# A nanobody against plant prefoldin, edit by edit

The target was a prefoldin sequence from flowering plants (Mesangiospermae), possibly a single domain of the protein, and the binder was a 114-residue nanobody. All structures and binding outcomes described here were computed, and none was measured in an assay.

Target sequence: MAFTATASSSSGPTNKASAAADPKVGLLRELKSHEIAVDELNHLPSSRAVYQRNGNLFFRMTIQKATAMEQRELDSAKAKLKVLDASS

Starting nanobody: QVQLVESGGGLVQAEGSLRLSCLVSGDNFSYGSVGWYRQAPGKQREFVARILTHNFIIYADSVRGRFTISKDNSKKTLYLQMGSLQPEDTAVYYCRLGYYGSYWGQGTQVTVSS

This is the structural model for those sequences.
């Protein structure tokens, strides 16, 4: 398959088919998802409520708390990516 | 390519309810921001509700308490349960996936009669 055979071992971003076979692809997706969340939270009014669903319950929190949580996850993903790049 | 297909729109009486669905093709559903927007005639498209990572949920003030957004990752489907509908809710409702840009559906018409 062109997706798996001819891409170089370096990250060709559009032709990687399997995140499990390339842990960097999965980590880049995780990093991007947290970047998206932080960006969207930063573009909301600071008074806007954020709800987090856990089962049948919804917990209200501030934009600031939700942003801090997403920023922590983003920083963790960046740290993992830095480790992968250093070991390559 | 990512495709988004909305369904469930229609004509409903004021104070009534509708449930919208959006089927998202592709693998990015679980990693992106997913949400509903609406556009009434002569108005700009406006935010309605959004789910981010960690199931963080945000509503526009005008719909908070009346609409509920949810998703099912296994079915790659986003939902909007709309209750206590008013004529002001009349609009074309669009599903959006935010992941390396914006992907939009073609929209589904919701018309609320008084």

Residues are numbered sequentially along each chain, not by an antibody scheme.

In the starting model, the binder's CDR2 lay along a target strand, with I57 hydrogen-bonded backbone to backbone with target Y51. Binder F56 sat between that strand and a helix, against target V50, Q52, M61, A66, M69 and E70. On another helix, target R29 met Y31 of CDR1, K32 met Y99 and Y100 of CDR3, and E40 formed salt bridges with binder R50 and R96.

This design was the first reference. Each new design was made from the reference, the best so far, and compared with it.

## S33→I, R50→K, F56→H and Y99→W

The binder bearing these four edits was predicted to perform like the reference, and they were not kept. In CDR1, I33 exchanged a hydrogen bond to target E40 for packing on I36 and A37. Binder K50 preserved the salt bridge to E40, and W99 extended to target R29. Binder H56 kept the phenylalanine's neighbors and hydrogen-bonded to target E70, while binder H54 lost its own bond there. Gains and losses may have cancelled.

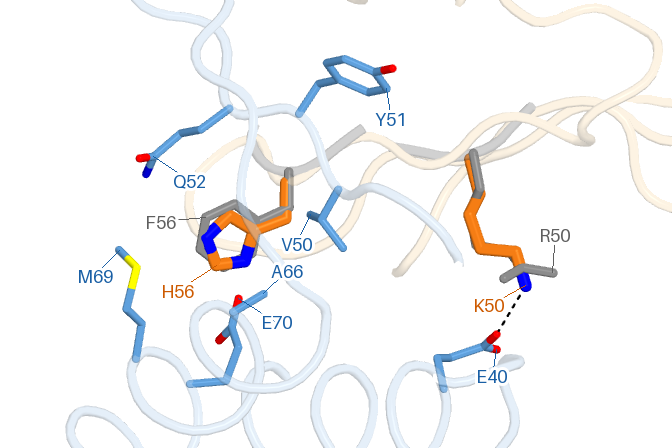
F56→H and R50→K near target E40, V50, Q52 and E70, with old side chains in gray, new ones in orange and target residues in blue. The close-ups each come from a single predicted structure, whose polar contacts are dashed; the text counts only contacts that most of the models share.

## H54→L, F56→Y and I58→L

Making these three CDR2 edits was expected to weaken binding greatly. The model gave no reliable pose, so new contacts could not be read. Leucine could not reproduce the side-chain hydrogen bond from binder H54 to target E70, tyrosine added a hydroxyl at a largely nonpolar site, and L58 reshaped the side chain facing target L44 and R48. Any of these could have contributed.

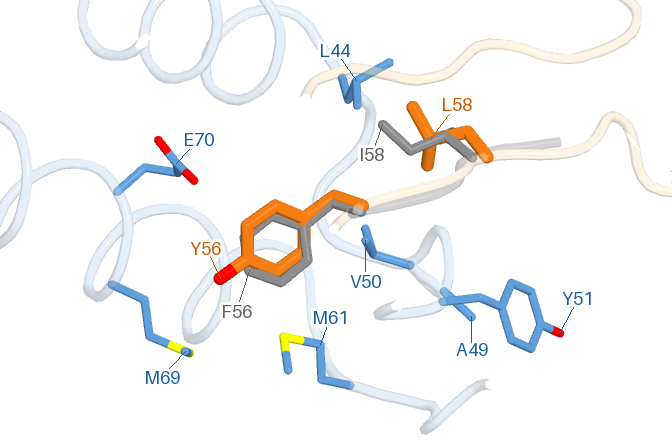
F56→Y and I58→L with target L44, V50, M61 and E70.

## Y99→F

Checked in silico, this CDR3 edit looked like an upgrade, and it became the reference. Binder F99 kept the packing on target K32 and I36 and also reached R29. A plain aromatic ring plausibly suits isoleucine and the hydrocarbon stems of lysine and arginine, with no hydroxyl to accommodate. Elsewhere, binder N55 gained a backbone hydrogen bond with target R53 and binder H54 lost its bond to E70, so the effect may not have been purely local.

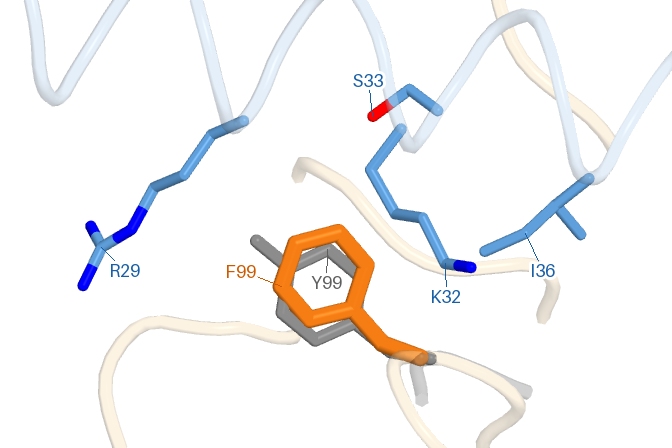
Y99→F with target R29, K32, S33 and I36.

## Y31→A

Y31→A in the binder's CDR1 weakened predicted binding. The tyrosine had packed on target R29 and made a backbone hydrogen bond to target S33, whereas alanine only grazed target S33 and I36. Distant contacts also disappeared, including the salt bridge from binder D61 to target R48. The ring may have helped to seat the whole binder, and it was retained.

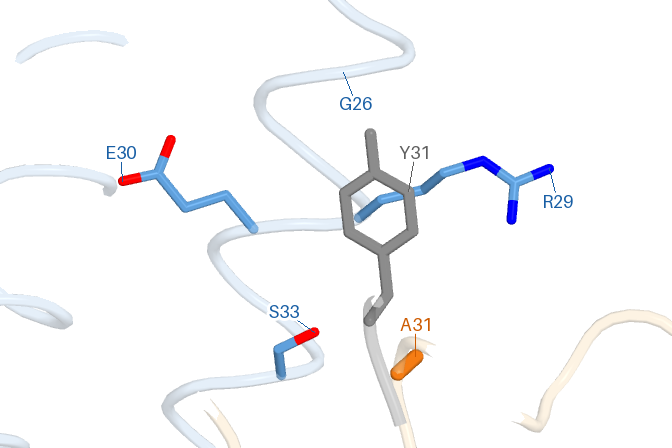
Y31→A with target G26, R29, E30 and S33.

## S33→T, L52→F, F56→M and F99→G

Taken as a set, these edits appeared strongly to disfavor binding in the model, which found no dependable pose. Glycine removed the binder's ring from target R29, K32 and I36. Phenylalanine added bulk where binder L52 had met target A37, E40 and L41, and flexible methionine replaced the ring at binder position 56. The loss could not be assigned to any one edit.

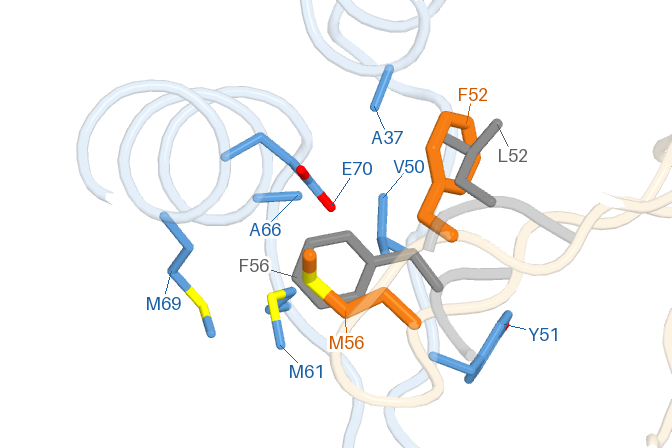
F56→M and L52→F with target A37, V50, M61 and A66.

## Y59→E

The predicted outcome for this CDR2 edit, relative to the reference, was a loss. Binder Y59 had packed against target Y51. Glutamate gave up that contact and only brushed target R48, and binder R64 also left Y51. A small charged group was probably a poor substitute for an aromatic surface, even with an arginine nearby.

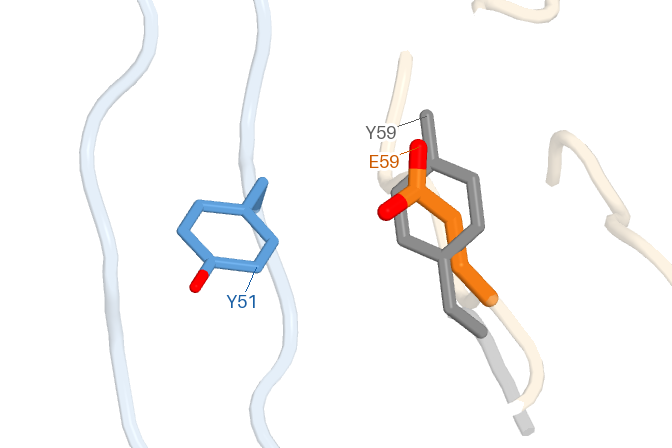
Y59→E with target Y51.

## Y31→L, R50→Y, N55→S and F56→M

The binder bearing these edits was predicted to fall far short of the reference. Binder L31 still met target R29 but lost the backbone bond to target S33, and Y50 replaced the salt bridge to target E40 with a neutral hydrogen bond. Binder S55 kept its backbone bond, while M56 lost target M61, A66 and M69. Binder I57 and Y59 also stopped packing on target Y51. Several parts of the interface seemed to have loosened together.

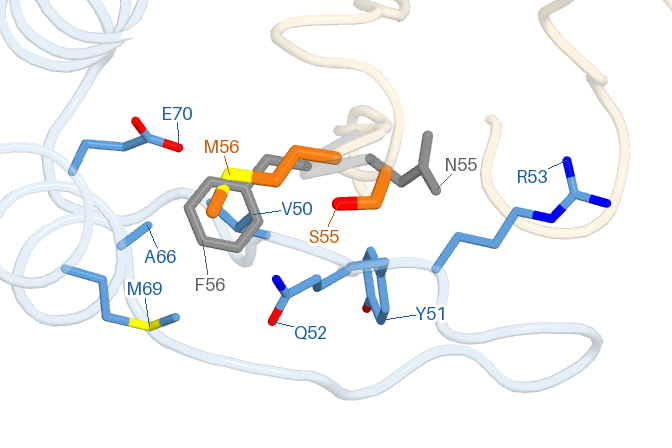
F56→M and N55→S with target V50, Q52, R53 and E70.

## D27→N, Y31→N and F56→M

Adding these edits to the binder was expected to make binding much weaker, and no trustworthy pose emerged. The CDR1 edits removed a negative charge and an aromatic ring near target R29, while the third removed the ring beside target V50 and M61. The earlier alanine result made binder Y31 a suspect, but this design did not isolate it.

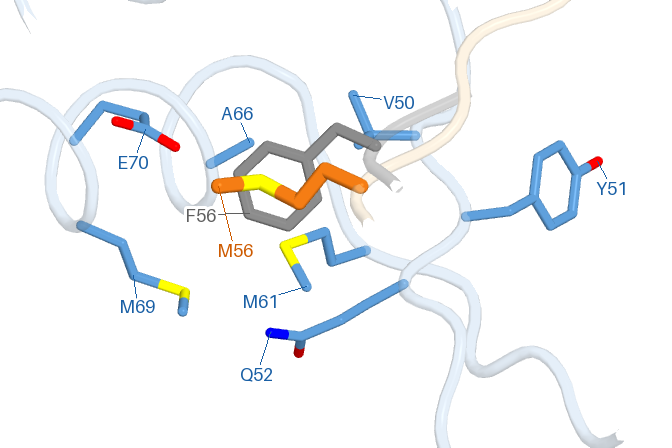
F56→M with target V50, Q52, M61 and A66.

## Y31→L

Evaluated computationally, this edit looked like a large downgrade. Binder L31 made only glancing contact with target R29 and S33, losing both the packing and the backbone bond. Together with the alanine result, this suggested that nonpolar character was not enough: a flat ring can lie along an arginine in a way that neither replacement can. The contacts did not explain why leucine cost more than alanine.

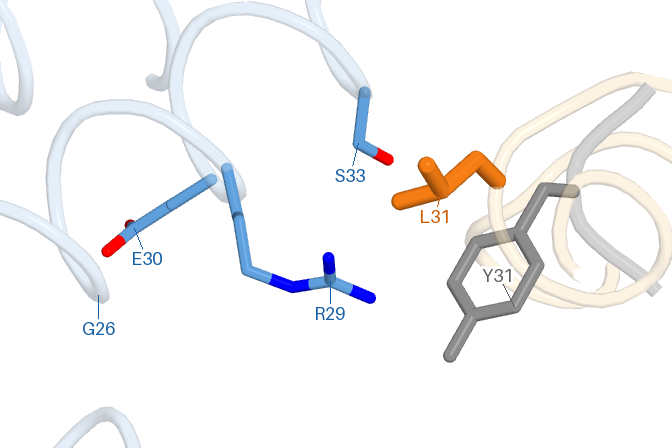
Y31→L with target G26, R29, E30 and S33.

## I58→D

I58→D in the binder's CDR2 sharply weakened predicted binding. Isoleucine had packed on target L44, R48 and V50. Aspartate formed a salt bridge with R48 and still met V50, but it lost L44, and the flanking binder residues I57 and Y59 lost their packing on target Y51. The new ion pair apparently could not repay the cost of placing a charge on a hydrophobic patch.

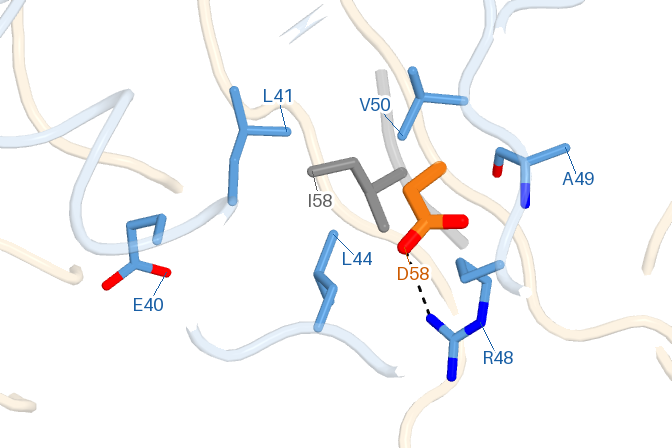
I58→D with target L41, L44, R48 and V50.

## N28→I, F56→L and I57→L

Taken together, these edits appeared to favor binding in the model, and all three entered the reference. Binder I28, like the asparagine before it, hardly reached target R29. Binder L56 kept the phenylalanine's contacts except target A66, and L57 preserved both the backbone pairing and the packing on target Y51 and F58.

The additions lay elsewhere. Binder D27 formed a salt bridge with target R29, and binder H54 packed on target M69 and regained its bond to E70. The loops may have settled more favorably, though no single edit could be credited.

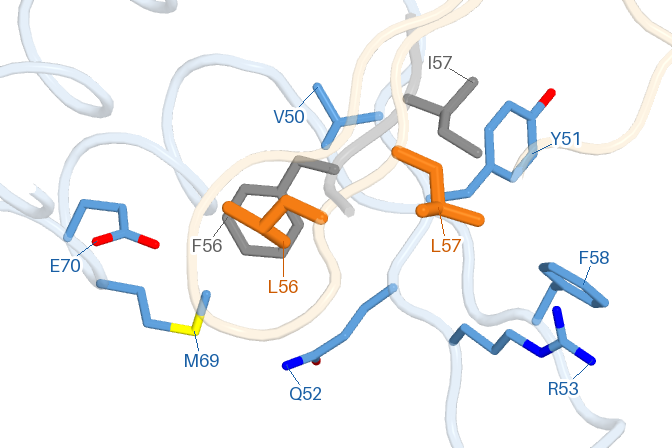
F56→L and I57→L with target V50, Y51, F58 and E70.

## Y31→E, R50→Y and L57→Q

The computed outcome for these edits, set against the reference, was a large loss. Binder E31 no longer packed on target R29 and E30, and Y50 touched target E40 without a salt bridge. Binder Q57 kept the backbone pairing, but its polar side chain left target Y51 and F58 for R53. The salt bridge from binder D27 also vanished. Each edit had given up a plausibly useful interaction.

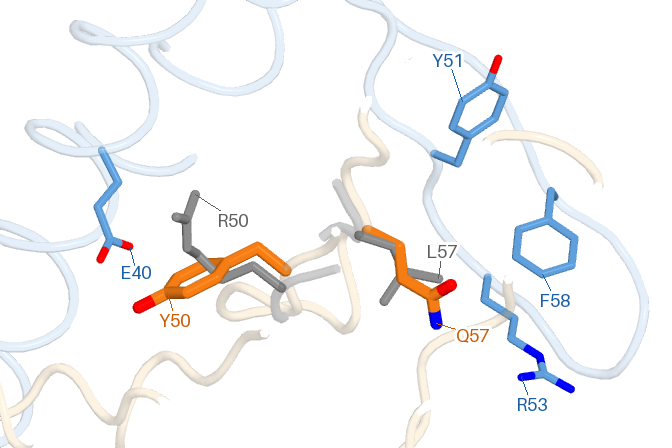
L57→Q and R50→Y with target E40, Y51, R53 and F58.

## V34→L, T53→S, N55→G and G98→Q

The binder bearing these edits was predicted to outperform the reference, and replaced it. Binder L34 made no lasting target contact, and Q98 only skimmed target I36 and E40. Binder S53 gave up threonine's packing and its hydrogen bond to target E70, and G55 lost the backbone bond with target R53. Meanwhile, binder H54 shifted from target Q52 and M69 to H34, and L56 reached target A66.

These contacts did not account for the gain. Glycine may have eased the CDR2 turn, or L34 may have improved packing within the nanobody, but neither edit was tested alone.

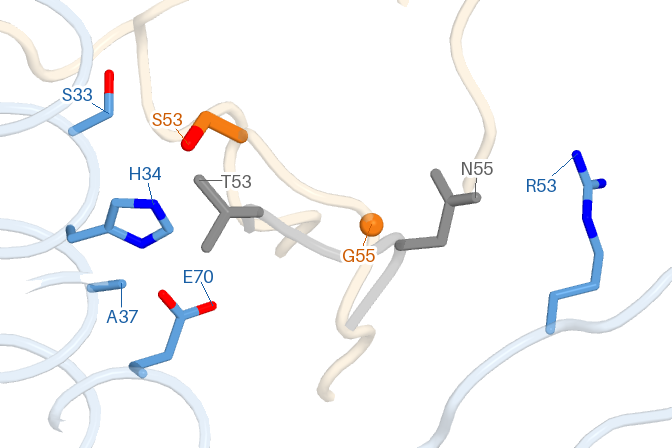
T53→S and N55→G with target S33, H34, R53 and E70.

## L56→Y

Putting tyrosine at this CDR2 position was expected to make binding weaker. It touched the same target residues as leucine, namely V50, Q52, M61, A66 and E70, so the contacts offered no explanation. Phenylalanine had occupied the site in earlier references, which hinted that the hydroxyl or its extra length fitted poorly, although the surrounding loop had since changed.

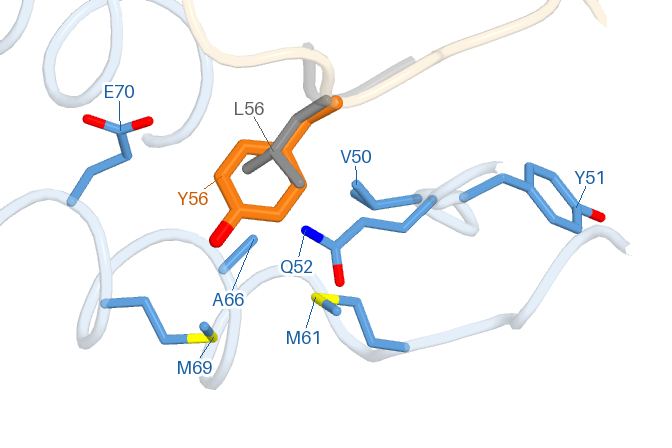
L56→Y with target V50, Q52, M61 and A66.

## L56→R

Checked in silico, this edit looked like a severe downgrade, with no credible pose. Target E70 offered a possible salt-bridge partner, but binder L56 had also lain against nonpolar V50, M61 and A66. A long, charged side chain was probably hard to house there.

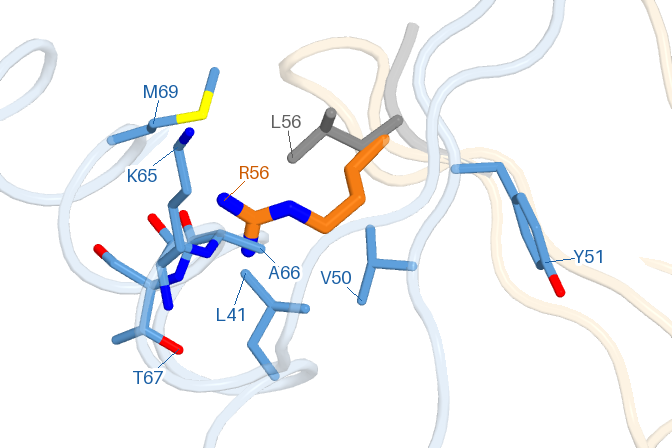
L56→R laid onto the earlier design's pose, with target V50, K65, A66 and M69.

## L57→I

L57→I in the binder left predicted binding essentially as it was, and leucine stayed. Both isomers paired with the backbone of target Y51 and packed on Y51 and F58, so the site seemed indifferent to branching. The result also suggested that the earlier three-edit gain had owed little to I57→L.

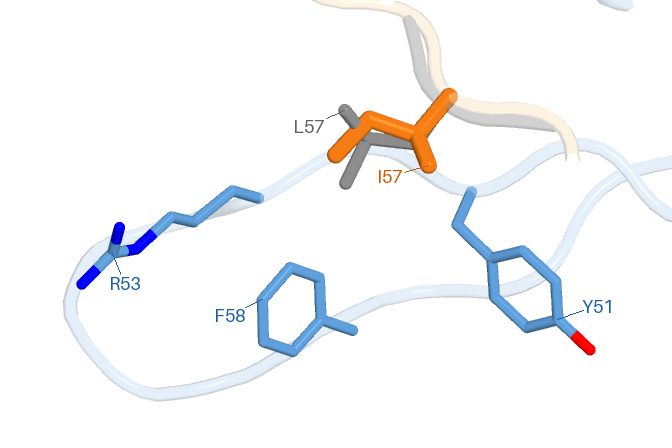
L57→I with target Y51, R53 and F58.

## L52→V

Taken on its own, this CDR2 edit appeared to disfavor binding in the model. Binder L52 had spanned target A37 and L41, whereas the shorter valine reached only A37. A new hydrogen bond from binder S53 to target E70 did not compensate, suggesting that the leucine's reach mattered more.

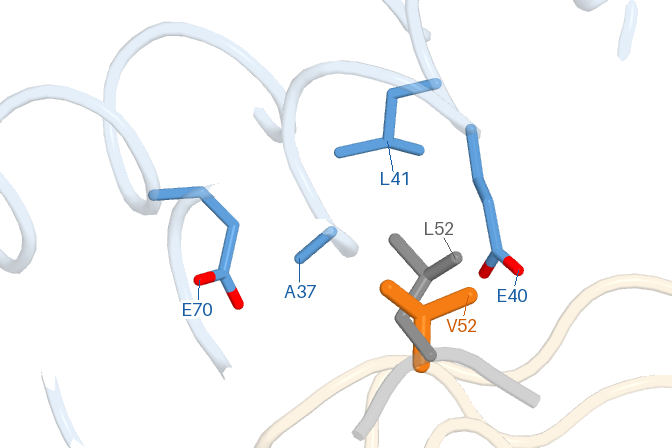
L52→V with target A37, E40, L41 and E70.

## D27→H, L52→R, L56→V and Y59→E

The predicted outcome for this combination was a large loss, and the binder could not be placed with confidence. Histidine replaced the binder carboxylate paired with target R29, arginine brought charge toward target A37 and L41, and valine shortened binder position 56. Only Y59→E had been tried alone, when it had lowered predicted binding.

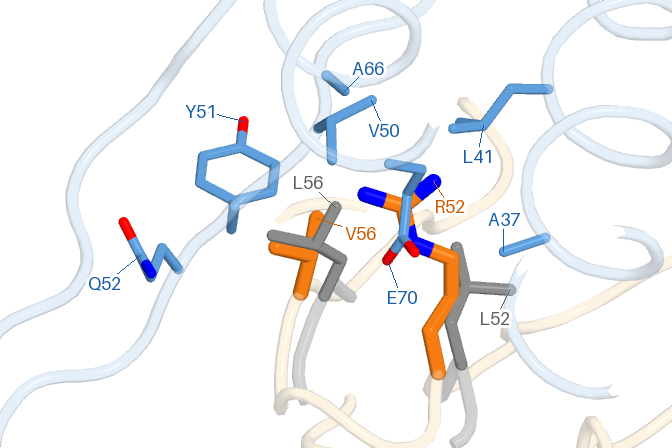
L52→R and L56→V laid onto the earlier design's pose, with target A37, L41, V50 and A66.

## S53→G

The binder bearing this CDR2 edit was predicted to match the reference, and serine was retained. Both residues made only marginal contact with target S33, to which binder H54 now gained a hydrogen bond. The serine side chain seemed to contribute little.

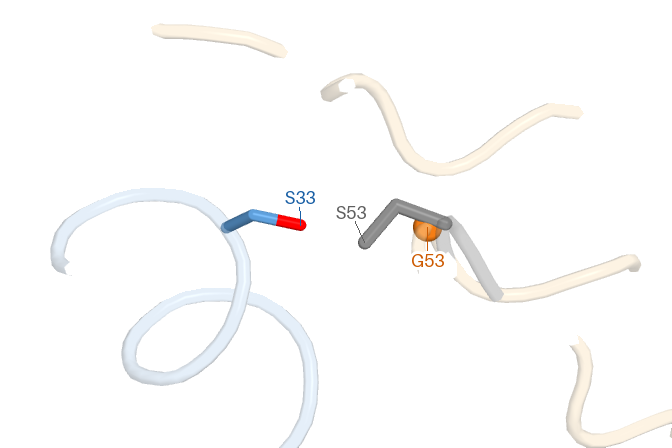
S53→G with target S33.

## The final design

The best design overall carried N28→I, V34→L, T53→S, N55→G, F56→L, I57→L, G98→Q and Y99→F. It was predicted to bind far better than the starting nanobody, and its interface was modelled with confidence.

Final nanobody: QVQLVESGGGLVQAEGSLRLSCLVSGDIFSYGSLGWYRQAPGKQREFVARILSHGLLIYADSVRGRFTISKDNSKKTLYLQMGSLQPEDTAVYYCRLQFYGSYWGQGTQVTVSS

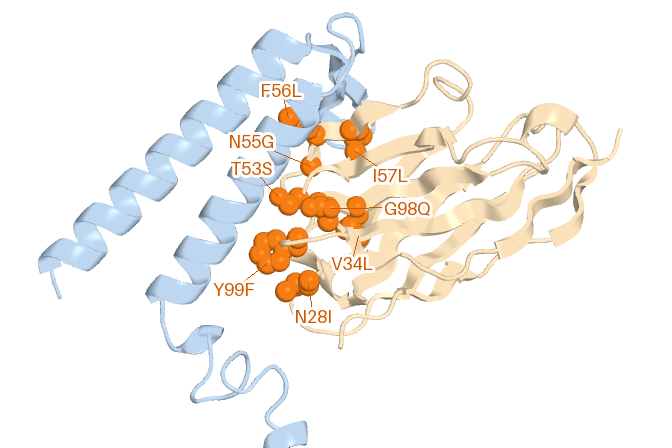
The whole final complex, with the target in pale blue, the binder in pale orange and side chains that differ from the start as orange spheres.

## What this target wants from a binder

The predictions favored a CDR2 paired with the target strand and lined with hydrophobic side chains. Binder position 52 suited leucine, long enough to reach target L41. Position 56 suited leucine, or earlier phenylalanine, against target V50, M61 and A66. Position 57 accepted leucine or isoleucine beside target Y51 and F58, while binder I58 covered target L44 and Y59 rested on Y51.

Along the target helix, the predictions favored aromatic rings: binder Y31 against R29, and F99 against R29, K32 and I36. Salt bridges from binder D27 to target R29 and from binder R50 to target E40 accompanied this packing, though neither was tested in isolation.

The predictions disfavored replacing binder Y31, shortening L52, placing tyrosine at 56, and introducing charge at 56, 58 or 59, even near an oppositely charged target residue. Hydrogen bonds to target E70 came and went without tracking the outcome, and preserving the packing was the better guide to predicted binding.